# Nanobody replacements at the surface of a DUF5666 protein

The target is a DUF5666 domain-containing protein from Pigmentiphaga litoralis. The site lies across several strands and their neighboring loops, and the binder is a 120-residue nanobody.

Target sequence: MTALSLAVLCSLAVAHGDWPAQHGGIMNEGGETSFELIQKGKATTVCLSDHGKPIATRGATGTLQVTRAGKETRHDIKAVANGNCLAASGAVMALRAGDTALARVEQADGSVVIGRFAVR

Starting nanobody: QVQLQESGGGLVQAGGSLRLSCAASGSISSKFDFGWYRQAPGKEREQVAGIFSFGVTFYADSVKGRFTISRDNDTVYLQMNSLKPEDTAVYYCAADRTDGVNFGREYAYWGQGTQVTVSS

Modelled complex:
């Protein structure tokens, strides 16, 4: 049924499609919090915002799960000292079309936000 | 149209320090990401450090805590402390524009490389 696909595309466009990437990355699909996934080479970072306003990540921790062809790989991400980003401490494989990613961030106050990405 | 020139390599005893410099010129801007790579004889080239245009850094596990990447305008540095014979390699500076549609991409511009030799 293509109606769900159209509705999902419309929902994703309305939810976060209106906020452009700030750092040349890709934006998450769905959810309340905007996530930007940025990678150059194997350096990988996730940055959080709400309606264009950076969300401080001091004290936050999280994971980035990458899925390629059904195989999942998990990477720890940690808040950068200042700002709104969490960085993977080690190399993450270079992402390519067809991969998906899921960022799960536990903020200092214990709240959890999730961002889902499709690499196109 | 970006040119990168490394300097600061040389021979150093184990435990010593070196500071590599990468002077960028041409069509360079604040919207560039930079990285340092190294290649030892018989080994694949590996990324040892990166710095995004927005300041977040990356380090390979093998150099974390010993190497520091930094940027001052169009010059990028790699401070290498506590050097080990295993750090012996040709070191390359790399640069690429920040890009919202081609994340995970390798760097577009590369320097000629500078030799670092760590003697025991």
């Amino acid at each position: 049924m293509t109606a769900l696909s159209l509705a999902v595309l419309c929902s994703l466009a309305v939810a976060h499609g209106d906020w452009p990437a700030q750092h040349g990355g890709i934006m998450n699909e769905g959810g309340e919090t905007s996530f930007e996934l940025i990678q150059k080479g194997k350096a990988t970072t996730v940055c959080l915002s709400d309606h264009g306003k950076p969300i401080a990540t001091r004290g936050a921790t999280g994971t980035l799960q990458v899925t390629r062809a059904g195989k999942e790989t998990r990477h720890d991400i940690k808040a950068v000292a200042n700002g709104n980003c969490l960085a993977a401490s080690g190399a993450v494989m270079a992402l390519r079309a067809g991969d998906t990613a899921l960022a799960r961030v536990e903020q200092a106050d214990g709240s959890v936000v999730i961002g889902r990405f499709a690499v196109r | 149209q970006v040119q990168l020139q490394e300097s600061g390599g040389g021979l150093v005893q184990a435990g010593g320090s070196l500071r590599l410099s990468c002077a960028a010129s041409g069509s360079i801007s604040s919207k560039f990401d930079f990285g340092w790579y190294r290649q030892a004889p018989g080994k694949e080239r590996e990324q040892v450090a990166g710095i995004f245009s927005f300041g977040v850094t990356f380090y390979a596990d093998s150099v974390k805590g010993r190497f520091t990447i930094s940027r001052d305008n169009d010059t990028v540095y790699l401070q290498m402390n506590s050097l080990k014979p295993e750090d012996t390699a040709v070191y390359y500076c790399a640069a690429d524009r920040t890009d919202g549609v081609n994340f995970g991409r390798e760097y577009a511009y590369w320097g000629q490389g500078t030799q670092v030799t760590v003697s025991s």

All structures and outcomes here are computed, with modelled interface quality standing in for measured affinity. Numbering runs sequentially along each chain, without an antibody scheme.

The site centers on target strand residues L37 to K40 and A43 to T45, bordered by loops carrying H23, I26, G90 and L95. The nanobody meets it mainly through CDR2 and CDR3. Each mutant is built on and compared with the baseline, the best design so far.

## 1. D33Q/Y107R

D33Q/Y107R is predicted to weaken binding greatly. In the baseline, CDR1 residue D33 forms a salt bridge with target K40, and CDR3 residue Y107 packs against the same lysine. The mutant has no reliable pose. Removing an acid and adding a base beside K40 is probably unfavorable, though either replacement could dominate. The baseline stays.

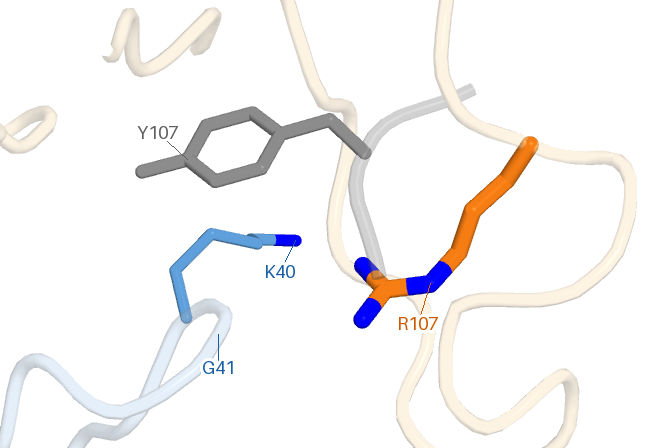
Y107R laid onto the baseline pose near target K40 and G41, with the old side chain gray, the new one orange and target residues blue. These views use one predicted model apiece and draw its polar contacts as dashes; only those that persist from model to model count as bonds in the text.

## 2. D33S/R97G

This pair is predicted to weaken binding. Serine at 33 only grazes target K40, and G97 loses the backbone hydrogen bond that R97 made to it. Binder D99 and G100 pick up contacts with target H23, but apparently cannot compensate for the missing salt bridge and a presumably floppier CDR3. Neither replacement is kept.

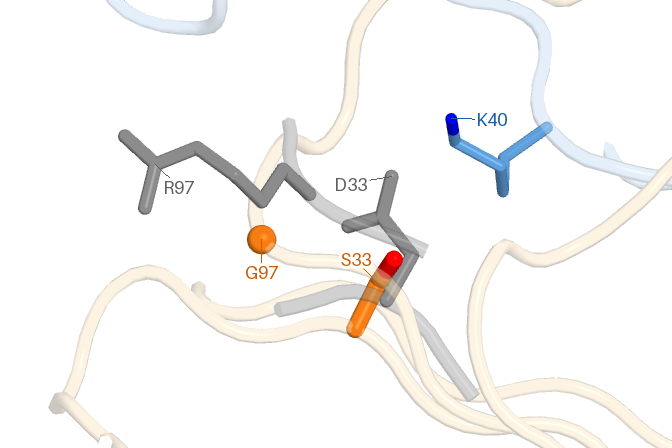
D33S and R97G beside target K40.

## 3. V56I/G104R

Predicted binding falls sharply with V56I/G104R. In CDR2, I56 keeps valine's contact with target V80 but loses T45. In CDR3, a glycine that barely met the target becomes an arginine close to target K40, and the D33 salt bridge disappears. Charge repulsion is a plausible cause, although the isoleucine may contribute. The baseline is unchanged.

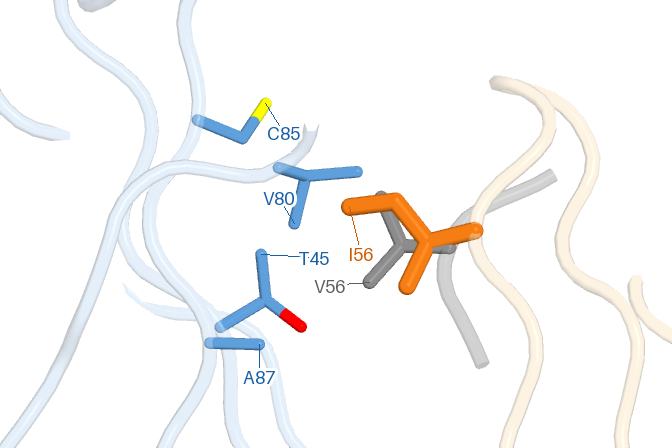
V56I among target T45, V80, C85 and A87.

## 4. Y59P/D96E

Here too, binding is predicted to weaken greatly. D96 in CDR3 makes a second salt bridge to target K40, which the longer E96 hardly reaches, suggesting that geometry matters as well as charge. Y59 only brushed target S89 and G90; proline makes no lasting contact and could distort the CDR2 backbone. Both are discarded.

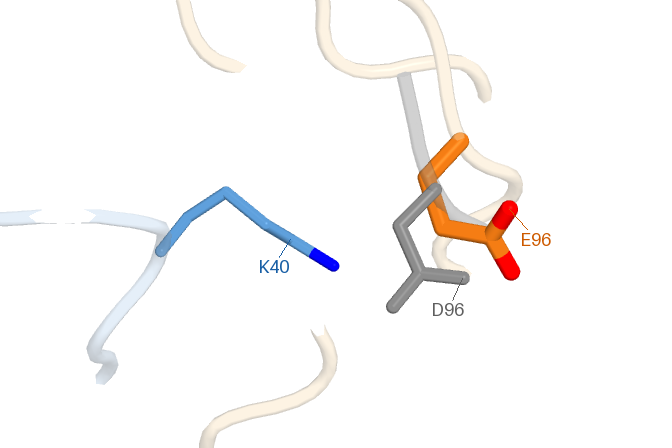
D96E next to target K40.

## 5. F54N

F54N alone causes a large predicted loss of binding. The CDR2 phenylalanine lies against target H23, I38 and C85, and with asparagine the model finds no dependable pose. A small polar amide probably cannot replace the ring's broad nonpolar surface. F54 stays.

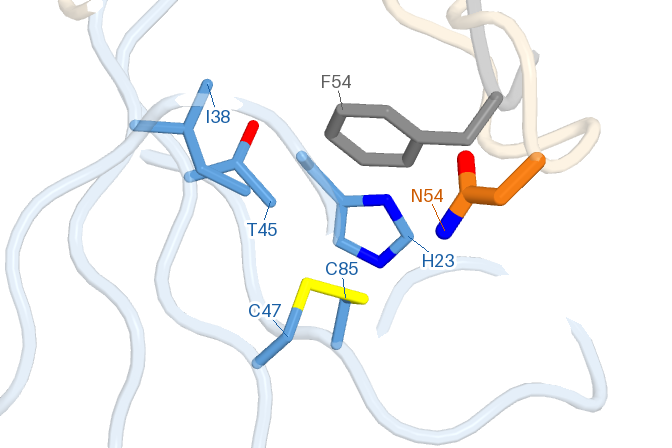
F54N with target H23, I38, T45, C47 and C85.

## 6. F52A/T98V

A much weaker interaction is predicted for F52A/T98V. F52 in CDR2 covers target I38, K40 and A43, while T98 in CDR3 rests on target H23. The mutant cannot be placed with confidence. Stripping away the ring is the likelier cause, but the valine is not tested separately. Neither carries forward.

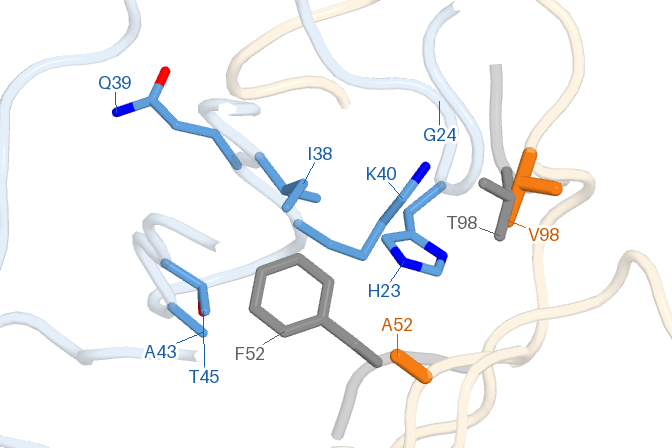
F52A and T98V near target H23, I38, K40 and A43.

## 7. F58H

F58H is predicted to weaken binding. The CDR2 phenylalanine packs against target A43, G90 and A91. Histidine keeps A43, reaches A87 and hydrogen-bonds to T45, while framework K64 loses its bond to the backbone of target S89. This alanine-rich patch may prefer a nonpolar partner even to one offering a hydrogen bond. The baseline stands.

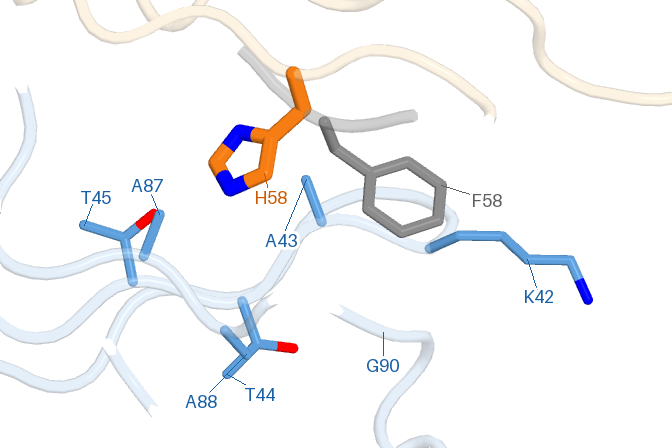
F58H facing target A43, T45, A87 and G90.

## 8. G100Y/F103W

These two CDR3 replacements lower predicted binding. F103 occupies a patch formed by target I26, L37, Q39, L95 and V119. Tryptophan gains a backbone hydrogen bond with Q39 but loses L37 and V119, perhaps because it is too bulky to seat as well. Y100 adds a backbone bond to target K40, where glycine only skimmed G24. Several CDR2 contacts also go, and the pair is dropped.

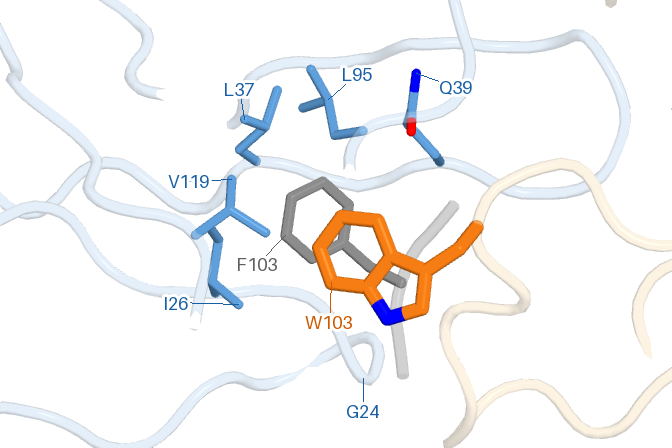
F103W against target I26, L37, Q39, L95 and V119.

## 9. F54M/R97D

F54M/R97D is predicted to weaken binding substantially. Methionine retains target H23 and I38 but trades C85 for T45, and D97 loses arginine's backbone bond to target K40. The pose shifts, pulling binder F52 off target I38 and binder F58 off target G90 and A91. A flexible chain may anchor CDR2 less well than a ring, although R97D could also drive the movement. Neither is retained.

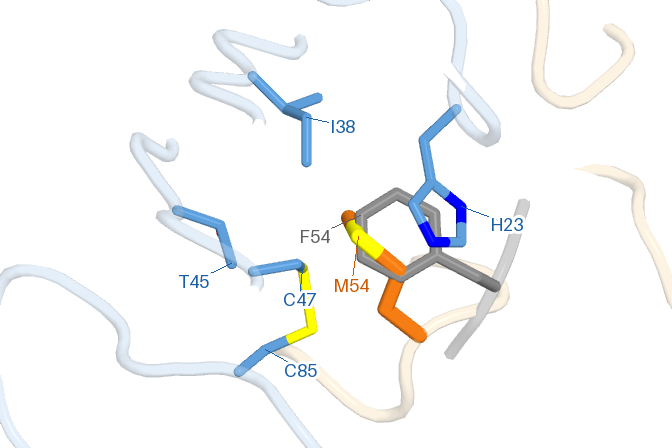
F54M beside target H23, I38, T45 and C85.

## 10. T98S

T98S is predicted to strengthen binding. Threonine packed on target H23, whereas serine makes a backbone-to-backbone hydrogen bond with G24, and binder F103 gains contact with target G25. Losing the branching methyl may let CDR3 settle more comfortably along this loop. This mutant becomes the baseline.

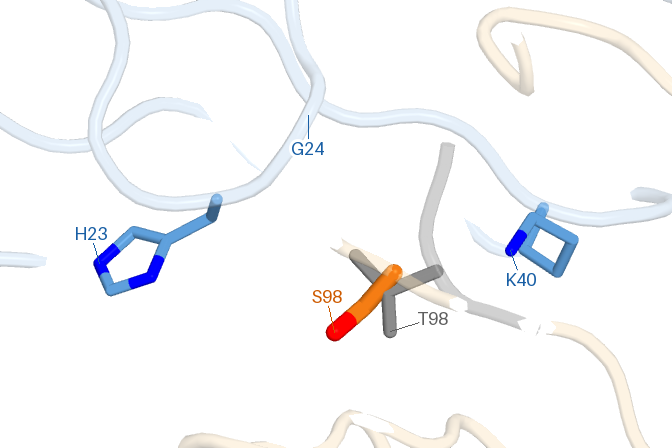
T98S near target H23, G24 and K40.

## 11. F58I/F103L

Predicted binding strengthens further with F58I/F103L. I58 keeps target A43 and exchanges G90 and A91 for A87. L103 preserves all of phenylalanine's contacts except target G25. Binder F52 now reaches target Q39 and T45, and framework Q47 bonds to the backbone of target A43, although the K64 and S98 hydrogen bonds are lost.

Smaller nonpolar side chains may allow a closer overall fit, but neither replacement can be credited alone. Both join T98S in the baseline.

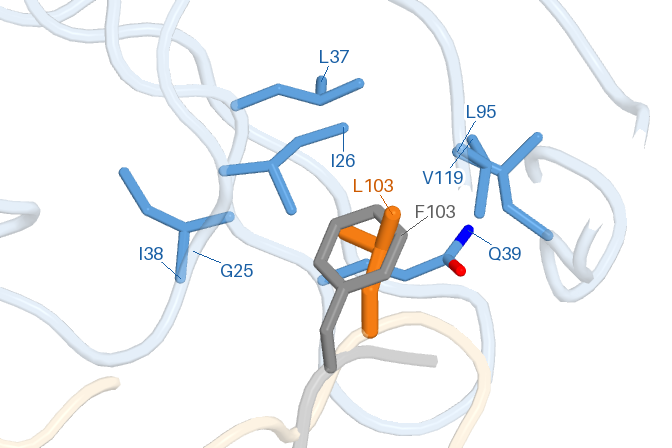
F103L among target I26, L37, I38, Q39, L95 and V119.

## 12. V56W

With V56W, binding is predicted to weaken severely. Valine now sits against target T45, V80 and C85, and tryptophan leaves no convincing pose. The space probably accommodates a compact side chain but not an indole. V56 stays.

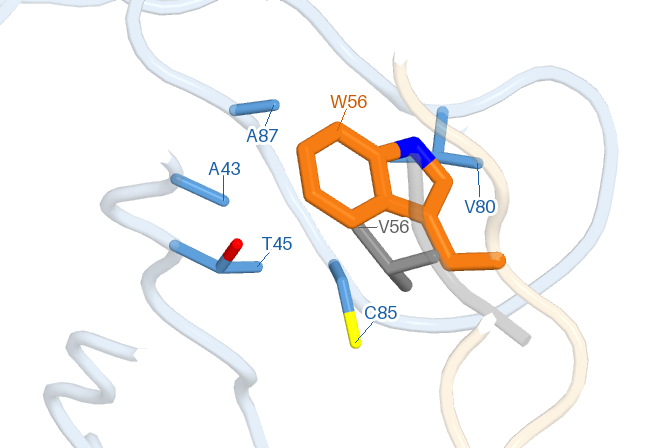
V56W with target T45, V80, C85 and A87.

## 13. Y59H/S98E

Y59H/S98E leaves predicted binding essentially unchanged. Histidine, like tyrosine, merely brushes target G90. Glutamate packs on and hydrogen-bonds to target H23, which S98 scarcely touches in this baseline. The contacts do not explain why that brings no gain, and the baseline is retained.

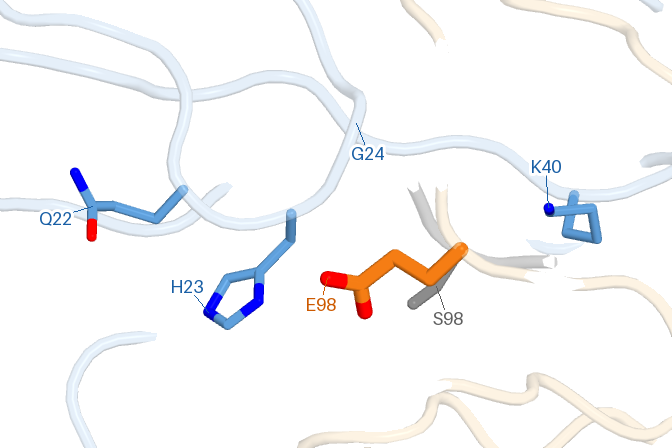
S98E alongside target Q22, H23, G24 and K40.

## 14. D96Y/R105T

The prediction for D96Y/R105T is far weaker binding. Tyrosine removes the D96 salt bridge to target K40. Threonine replaces a CDR3 arginine that sits near that lysine and shares a backbone hydrogen bond with target G41. No reliable pose emerges, so any relief of repulsion seems outweighed, plausibly by the loss of the acid. Both are rejected.

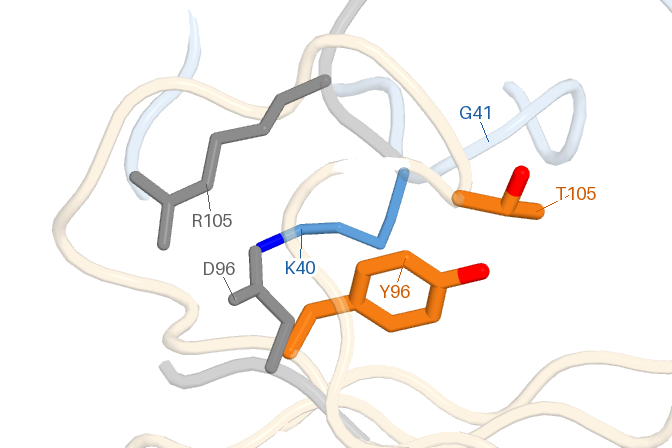
D96Y and R105T laid onto the baseline pose near target K40 and G41.

## 15. F54W/Y107D

This combination is expected to weaken binding greatly, and its pose is uncertain. Baseline F54 contacts target H23, I38, T45, C47 and C85, a snug setting that tryptophan may overfill. Y107D offers target K40 another acid but removes the ring that packed against it. Either could be responsible, and neither is kept.

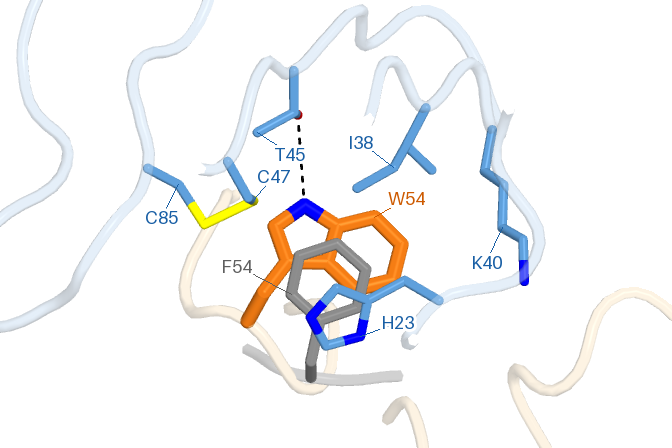
F54W amid target H23, I38, T45, C47 and C85.

## 16. V101Y/L103D

V101Y/L103D brings a steep drop in predicted binding. Position 101 in CDR3 barely reaches target G24 with either side chain. Aspartate at 103 gives up leucine's extensive packing and only grazes target Q39 and L95. Binder N102 gains contacts, but a charge facing this hydrophobic patch is probably too costly. The baseline holds.

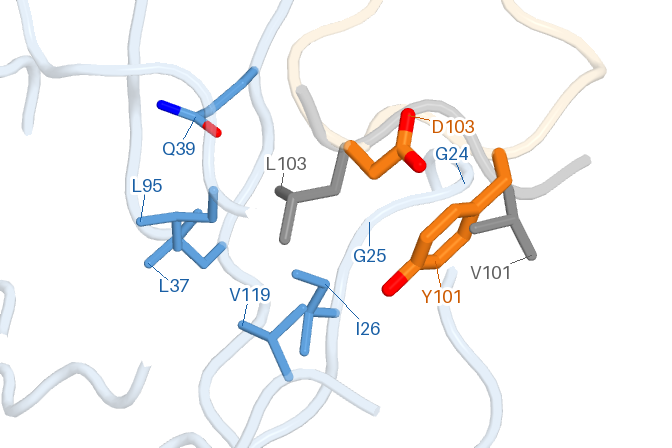
V101Y and L103D near target G24, I26, L37, Q39, L95 and V119.

## What the target favors

The best design is mutant 11, carrying F58I/T98S/F103L. It has a confidently modelled interface and is predicted to bind much more strongly than the starting nanobody.

Final nanobody: QVQLQESGGGLVQAGGSLRLSCAASGSISSKFDFGWYRQAPGKEREQVAGIFSFGVTIYADSVKGRFTISRDNDTVYLQMNSLKPEDTAVYYCAADRSDGVNLGREYAYWGQGTQVTVSS

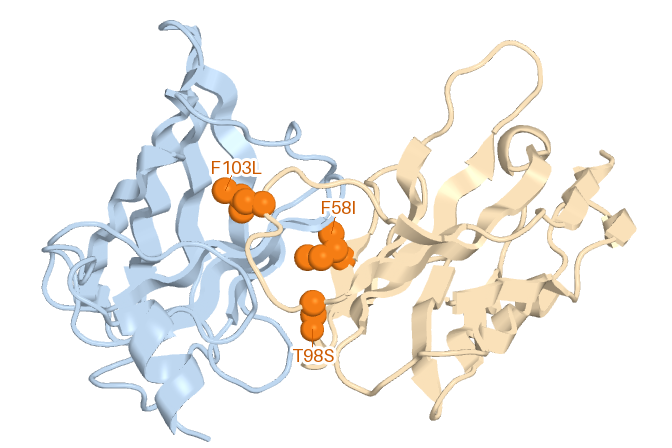
The final complex, with the target pale blue, the nanobody pale orange and side chains that differ from the start as orange spheres.

The predictions favor surrounding target K40 with two aspartates, binder D33 and D96, and the ring of Y107. Every mutant altering one of these fares worse, though always with a second replacement present. CDR3 backbone hydrogen bonds to target G24, Q39, K40 and G41 complete this region.

Elsewhere, the models favor nonpolar side chains of matched size. Binder F52 and F54 cover target I38 and its neighbors, compact V56 meets target V80, and I58 lies on target A43 and A87. Binder L103 fills the patch around target I26, L37, L95 and V119. At binder position 98, serine is preferred to threonine, and glutamate appears tolerated.

The predictions argue against extra positive charge near target K40, polar side chains at binder positions 54, 58 and 103, and tryptophan at 54, 56 or 103. The clearest evidence, from single replacements, is against asparagine at 54, tryptophan at 56 and histidine at 58.